Nanobody replacements against daunorubicin C-13 ketoreductase

The target is daunorubicin C-13 ketoreductase: MRVFITGSADGLGRATAATLLGDGHDVIVHARSTERLAAVRDLLDRGATGVTGDLADPGAVRSVADQVNQGGPVDAVIHNAGVLDSPDVMSVNVVAPYLLTALIGQPRRLVYLSSGMHRGGRADVSRVRGGGSYSDSKLLVTTLALAVARRWPGTTSNAVDPGWVPTRMGGPGAPDDLRLGHLTQEWLATGDDRRAATTGGYWFHQRQQEPHPAAKDKEFQDDLLTELADLTGTRLD

Our starting nanobody, numbered sequentially along its chain, is: QVQLVESGGGLVQAGGSLRLSCAASGFSIEYANPAWYRQAPGKEREWVAAILSEGDITKYADSVKGRFTISRDNAKNTVYLQMNSLKPEDTAVYYCYVLGDRKYWGQGTQVTVSA

Predicted complex (target, then binder):
């Protein structure tokens, strides 16, 4: 399969890319800059394709989509990139996944990184424009994943809580196994297991869980898509 | 006035017990990921225990497994570390940590275990 992974220069994204490349898939890695792409030179040497762009910048996000599309259709996209305590939290965690979803040719499988912290998010789509927290962003990206599952019946779309893993974001002593933290994304993106063919799910370590109720609310989903379309000038079709 | 305040540290003999508390103010721990870290003199800070928001799953470093118990009380917005069968090598400053919308650290509380 041909798989695109955002934020794949370090952490979970890099581990996911390395695993899928080792499984014999065509992997497109993403870094925010050419300098950061050097962190995955070993994967590039093994045949991975690199794309670059700062996901905080909508123009760069459009360029990332163009770079991916130039290589032909993708079978799966893993929206792994995220930031925690940053003024760019909504741009990177919500707006960029929306734009990439709208602009990259429709894959068969979509995976969006959520967090258990999404349950503390506020059910308010206006937060995408500013003043939103990390928890707000993860509620909104989870809602996006479920909205896409409803809108695109030919595509599976799922949200994944990777747990608290030892990455730069999670910290060096975070309690979860790094492998367990990227296993679900790979399995949903490329697995041939019947359970991996599920759509509209929220997952934690290969187990489906109940998300925040707002994420499952069709009206809230539609409000989010409308807000993002108005914000970006780009519709999800 | 966002803060984490640890309490319950002190001097204890080997084999004894202590209970650390960490009171959060200015934010809620309900859907966050609390943890405890410790730093012994001349050593790097190390992870001790965590309790995940997803299912309240608890995890422990091998060095404390079976002796320490992390818990939380969301109504009191407080995280606990029950430390039993204490050893001299448990001597350290213990830090409360919460991974929420930001990374929150407490000021630390000293635990000293005498032989």
């Amino acid at each position: 399969m041909r798989v695109f992974i955002t934020g794949s220069a370090d952490g979970l994204g890099r581990a996911t890319a390395a695993t899928l490349l080792g499984d014999g898939h065509d992997v497109i890695v993403h870094a925010r800059s050419t300098e950061r792409l050097a962190a995955v030179r070993d994967l590039l040497d093994r045949g991975a394709t690199g794309v670059t762009g700062d996901l905080a910048d909508p123009g760069a996000v459009r360029s990332v989509a163009d770079q991916v599309n130039q290589g032909g259709p993708v079978d799966a996209v893993i929206h792994n990139a995220g930031v925690l305590d940053s003024p760019d939290v909504m741009s990177v965690n919500v707006v960029a996944p929306y734009l990439l979803t709208a602009l990259i040719g429709q894959p068969r499988r979509l995976v969006y990184l959520s967090s258990g912290m999404h349950r503390g998010g506020r059910a308010d789509v206006s937060r995408v424009r500013g003043g939103g927290s990390y928890s707000d962003s993860k509620l909104l990206v989870t809602t996006l994943a479920l909205a896409v599952a409803r809108r695109w019946p030919g595509t599976t779309s799922n949200a994944v809580d990777p747990g608290w893993v030892p990455t730069r974001m999670g910290g060096p002593g975070a309690p979860d196994d790094l492998r367990l933290g990227h296993l679900t994304q790979e399995w949903l993106a490329t697995g041939d297991d019947r359970r991996a063919a599920t759509t509209g799910g929220y997952w934690f370590h290969q187990r489906q869980q109940e998300p925040h109720p707002a994420a499952k609310d069709k009206e809230f989903q539609d409000d989010l898509l409308t807000e993002l379309a108005d914000l970006t000038g780009t519709r999800l079709d | 006035q966002v803060q984490l305040v640890e309490s319950g540290g002190g001097l204890v003999q080997a084999g004894g017990s202590l209970r650390l508390s960490c009171a959060a103010s200015g934010f809620s721990i309900e859907y966050a990921n609390p943890a405890w870290y410790r730093q012994a003199p001349g050593k790097e800070r190390e992870w001790v225990a965590a309790i995940l928001s997803e299912g309240d799953i608890t995890k422990y470093a091998d060095s404390v497994k079976g002796r320490f118990t992390i818990s939380r009380d969301n109504a009191k917005n407080t995280v606990y570390l029950q430390m039993n069968s204490l050893k001299p090598e448990d001597t350290a400053v213990y830090y409360c940590y919460v991974l929420g919308d930001r990374k929150y650290w407490g000021q630390g509380t000293q635990v000293t275990v005498s032989a």

All the structures and effects we discuss come from a prediction model, and real binding may differ.

Step 1. We change E to V at position 54, in the binder's CDR2. E54 forms a salt bridge with the target's R119, hydrogen-bonds to Y202 and rests on F204, though it lies near the like-charged D161. For this variant, predicted binding deteriorates, so the starting design remains our baseline. Valine keeps only the F204 contact, and the binder's K59 loses its salt bridge to the target's D176. This spot probably needs a polar side chain.

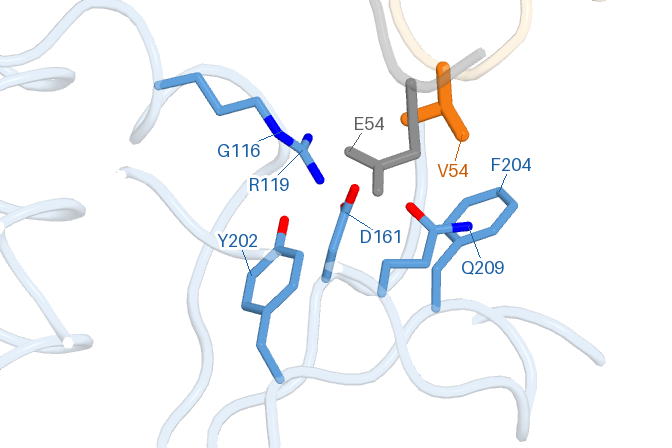
E to V at position 54, with the old side chain gray, the new one orange, and target residues including R119, D161, Y202 and F204 blue. The close-ups each come from a single predicted structure, whose polar contacts are dashed; some don't hold up in repeat predictions, and the text doesn't count them.

Step 2. We try N to L at position 33, in CDR1, and S to T at position 53, in CDR2. N33 lies against the target's W164, while S53 grazes G116 and M117. The expected outcome is a loss of binding, and we keep the baseline. Leucine still meets W164, threonine brushes G116 and D161, and the binder's I57 leaves the target's F204. We cannot tell which replacement is responsible.

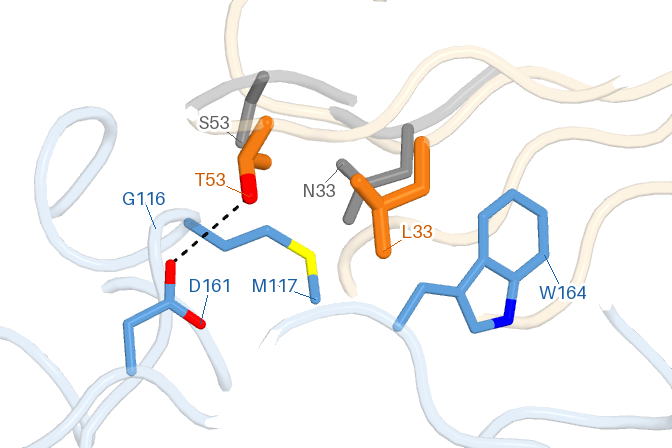
N to L at position 33 and S to T at position 53, with target G116, M117, D161 and W164.

Step 3. In CDR1, we make P to W at position 34 and A to Y at position 35. P34 hardly reaches the target's W164, whereas A35 sits against it. With this pair included, the binder is predicted to fall far below the baseline, so we discard both. The model cannot place the binder reliably. Tyrosine may be too large for alanine's space, although the tryptophan could also contribute.

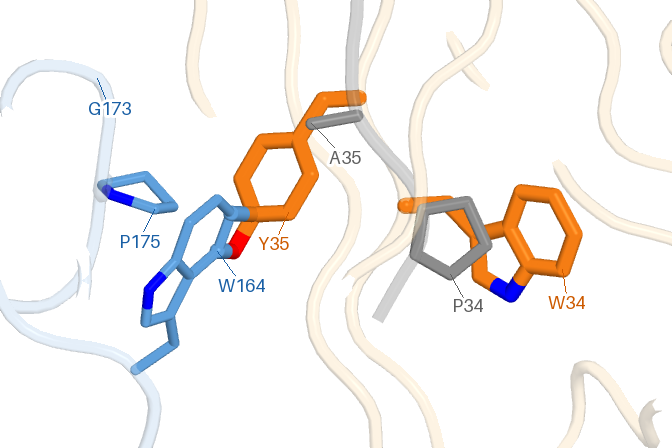
P to W at position 34 and A to Y at position 35, with target W164, G173 and P175.

Step 4. In CDR3, we change D to S at position 101. D101 nestles against the target's S133 and Y134 and hydrogen-bonds to both the backbone and side chain of S135. Modelled binding after this replacement deteriorates sharply, and the aspartate stays. No dependable pose emerges. Serine is shorter and uncharged, so it probably cannot reproduce those bonds.

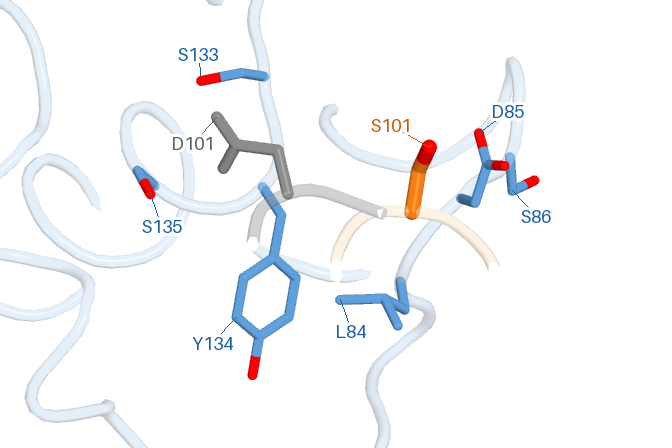
D to S at position 101, laid onto the baseline's pose, with target S133, Y134 and S135.

Step 5. Next comes K to V at position 103, also in CDR3. K103 lies along the target's L84 and hydrogen-bonds to the backbone of R168 and M169. For the valine variant, binding is expected to weaken, and we keep lysine. Valine only skims L84 and makes neither bond. Lysine's reach and its amino group, a good donor to backbone carbonyls, both seem useful.

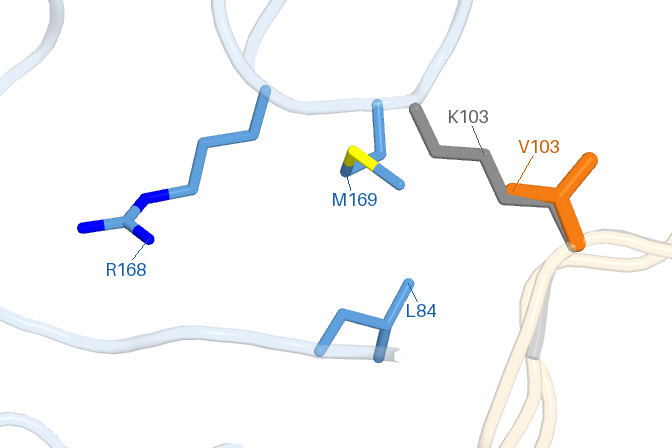
K to V at position 103, with target L84, R168 and M169.

Step 6. We combine L to F at position 52, in CDR2, with D to W at position 101. L52 lightly touches the target's W164, P175, D176 and F204, and D101 holds S135. The predicted outcome is a large loss of binding, so neither is kept. The binder's placement becomes uncertain. Removing aspartate's hydrogen bonds could be enough, as step 4 suggests, so we cannot judge the phenylalanine.

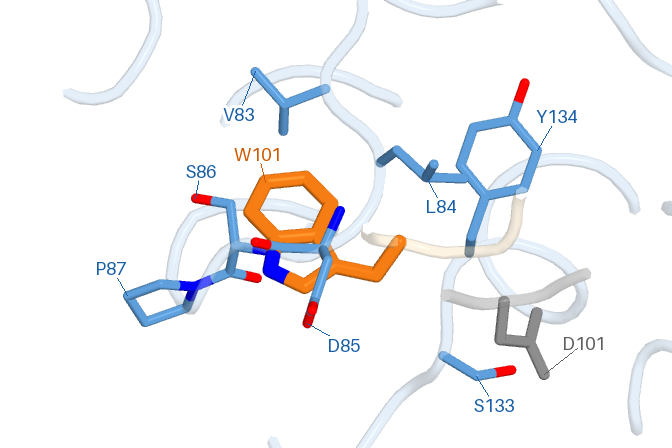
D to W at position 101, laid onto the baseline's pose, with target L84, D85, S133 and Y134.

Step 7. We try I to R at position 57, in CDR2, and R to K at position 102, in CDR3. I57 rests on the target's F204, and R102 touches and forms a salt bridge with D85. With both included, the binder is expected to outbind the baseline, and it becomes our new one. R57 keeps F204 and adds a salt bridge to D176, while K102 touches D85 without one. The binder's L52 also settles onto the target's W164 and P175. The new charge pair plausibly helps, but neither replacement is tested alone.

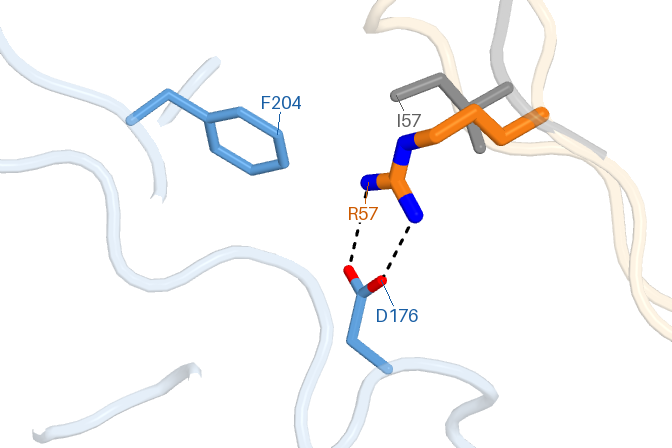
I to R at position 57, with target D176 and F204.

Step 8. We make L to M at position 52 and E to N at position 54. L52 now lies against the target's W164 and P175, and E54 still pairs with R119 near D161. Predicted binding after these replacements improves, and both join the baseline. Methionine keeps leucine's contacts. Asparagine gives up the salt bridge, but hydrogen-bonds to the target's D161 and Q209 and meets F204. Like valine, it removes the repulsion with D161, but it can also bond there, which may explain the difference. Methionine may share the credit.

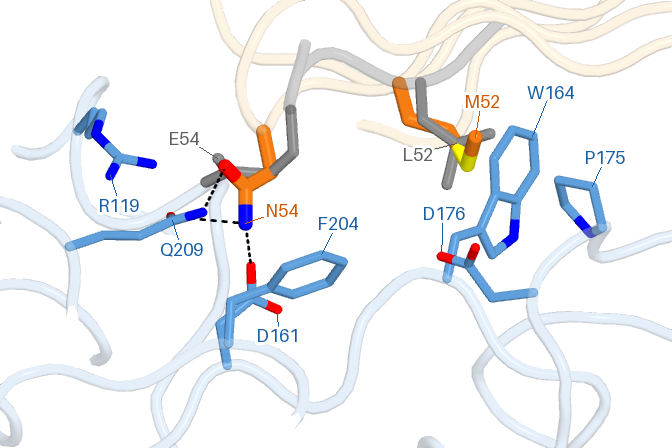
L to M at position 52 and E to N at position 54, with target R119, D161, W164, P175, F204 and Q209.

Step 9. We try R to Y at position 57 and, in CDR3, Y to F at position 97. R57 engages the target's D176 and F204, and Y97 leans on W164. For this variant, modelled binding declines, and the baseline stands. F97 still meets W164, but Y57 merely brushes D176. Losing arginine's contacts is the likelier cause, though the missing hydroxyl at 97 could matter too.

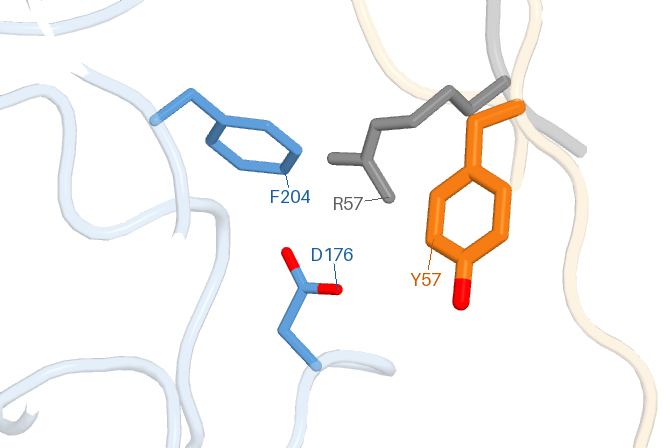
R to Y at position 57, with target D176 and F204.

Step 10. We pair S to H at position 53 with D to N at position 101. S53 is just within reach of the target's G116 and M117, while D101 contacts S133, Y134 and S135. The computed outcome is weaker binding, so we drop both. H53 presses on G116, and N101 preserves aspartate's contacts, adding a bond to the Y134 backbone. However, the binder's A35, Y37 and W47 lose contact with the target's W164, G173 and P175, respectively. Either histidine's bulk or the lost charge might shift the binder.

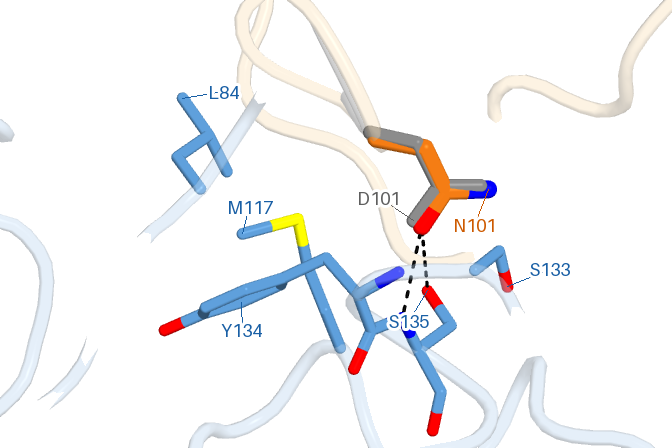
D to N at position 101, with target S133, Y134 and S135.

Step 11. We make R to E at position 57 and, in CDR3, L to Q at position 99. R57 pairs with the target's D176 and rests on F204, and L99 lies against W164. With these included, the binder is predicted to trail the baseline badly, and neither is carried forward. Q99 stays on W164 and hydrogen-bonds to it and to the M169 backbone, but E57 only grazes F204 and R207. An acid near D176 is probably unfavorable, and glutamine's new bonds may not repay the cost of burying a polar group.

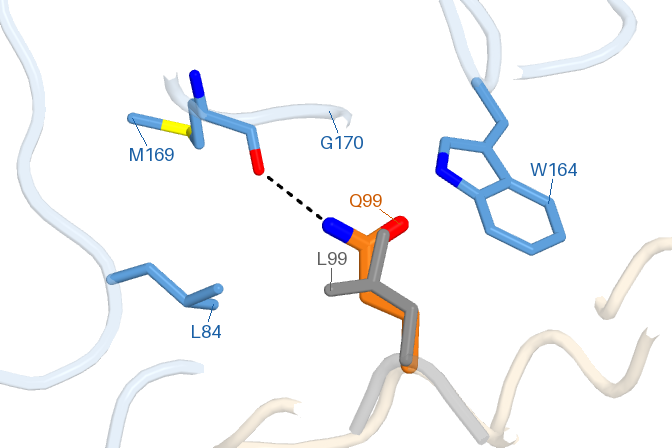
L to Q at position 99, with target L84, W164, M169 and G170.

Step 12. In CDR3, we change G to P at position 100. G100 makes only faint contact with the target's L84 and M117. Expected binding after this replacement falls steeply, so glycine stays. The model finds no convincing pose. Proline restricts the backbone and may distort the loop that presents the binder's D101.

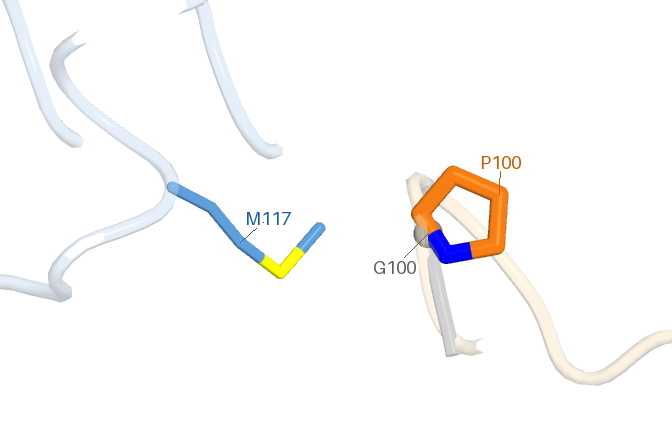
G to P at position 100, with target M117.

Step 13. We try G to V at position 100, replacing the same glycine near the target's L84 and M117. For this variant, predicted binding deteriorates greatly, and the baseline is unchanged. Again the binder has no reliable placement. Glycine's sparse contacts explain neither result, but the loop may need its backbone freedom or lack room for these side chains.

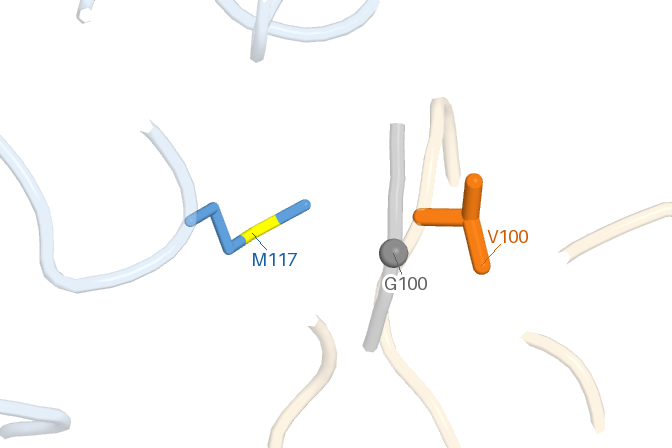
G to V at position 100, with target M117.

Step 14. We change P to R at position 34, where the CDR1 proline just brushes the target's W164. The predicted outcome is a gain in binding, and we adopt it. Arginine hardly touches W164 either. The binder's S53 settles against the target's G116, while its Y37 loses G173 and its N54 loses the bond to Q209. These contacts do not explain the gain, which may come from a change in loop shape.

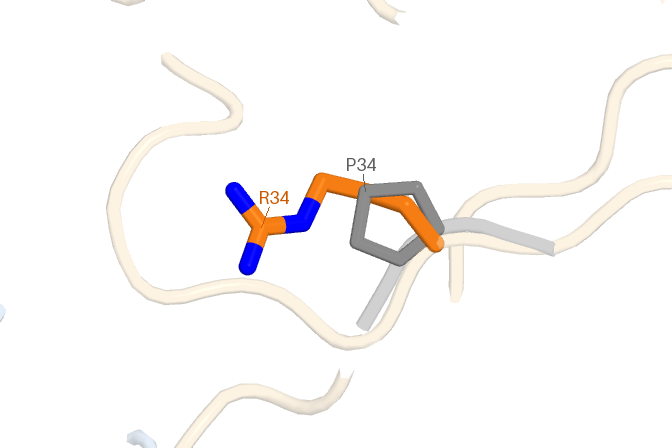
P to R at position 34, with no target residue close enough to be drawn.

Our best design carries R34, M52, N54, R57 and K102. It has a confidently modelled interface and is predicted to bind far better than the start: QVQLVESGGGLVQAGGSLRLSCAASGFSIEYANRAWYRQAPGKEREWVAAIMSNGDRTKYADSVKGRFTISRDNAKNTVYLQMNSLKPEDTAVYYCYVLGDKKYWGQGTQVTVSA

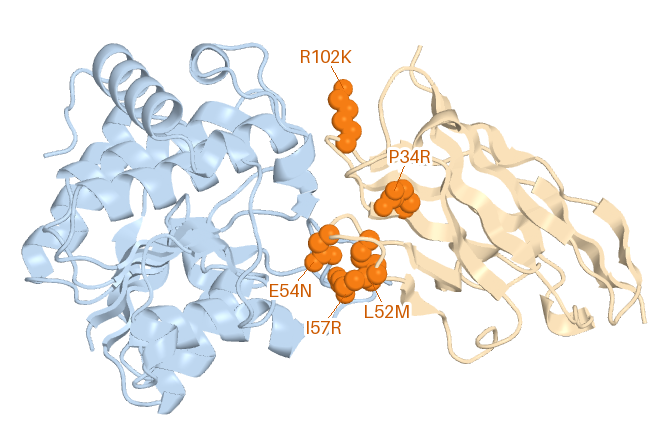
The whole final complex, with the target pale blue, the binder pale orange, and side chains that differ from the start as orange spheres.

So what does this target want? The predictions favor surrounding its W164 with the binder's N33, A35, A50, M52, Y97 and L99, a mostly nonpolar set. Binder Y31 covers target R119 and G120, and framework W47 covers G173 and P175. They also favor positive side chains at binder positions 57 and 59, facing the target's D176, and a neutral hydrogen-bonding one at 54, between its D161 and F204. In CDR3, they favor glycine at 100, aspartate at 101 for the target's S135, and a long donor such as lysine at 103 for the backbone of R168 and M169.

The clearest things to avoid are valine at 54 or 103, serine at 101, and proline or valine at 100. Larger side chains at 35 and 53, and tyrosine or an acid at 57, also look unfavorable, though we see those only in paired replacements.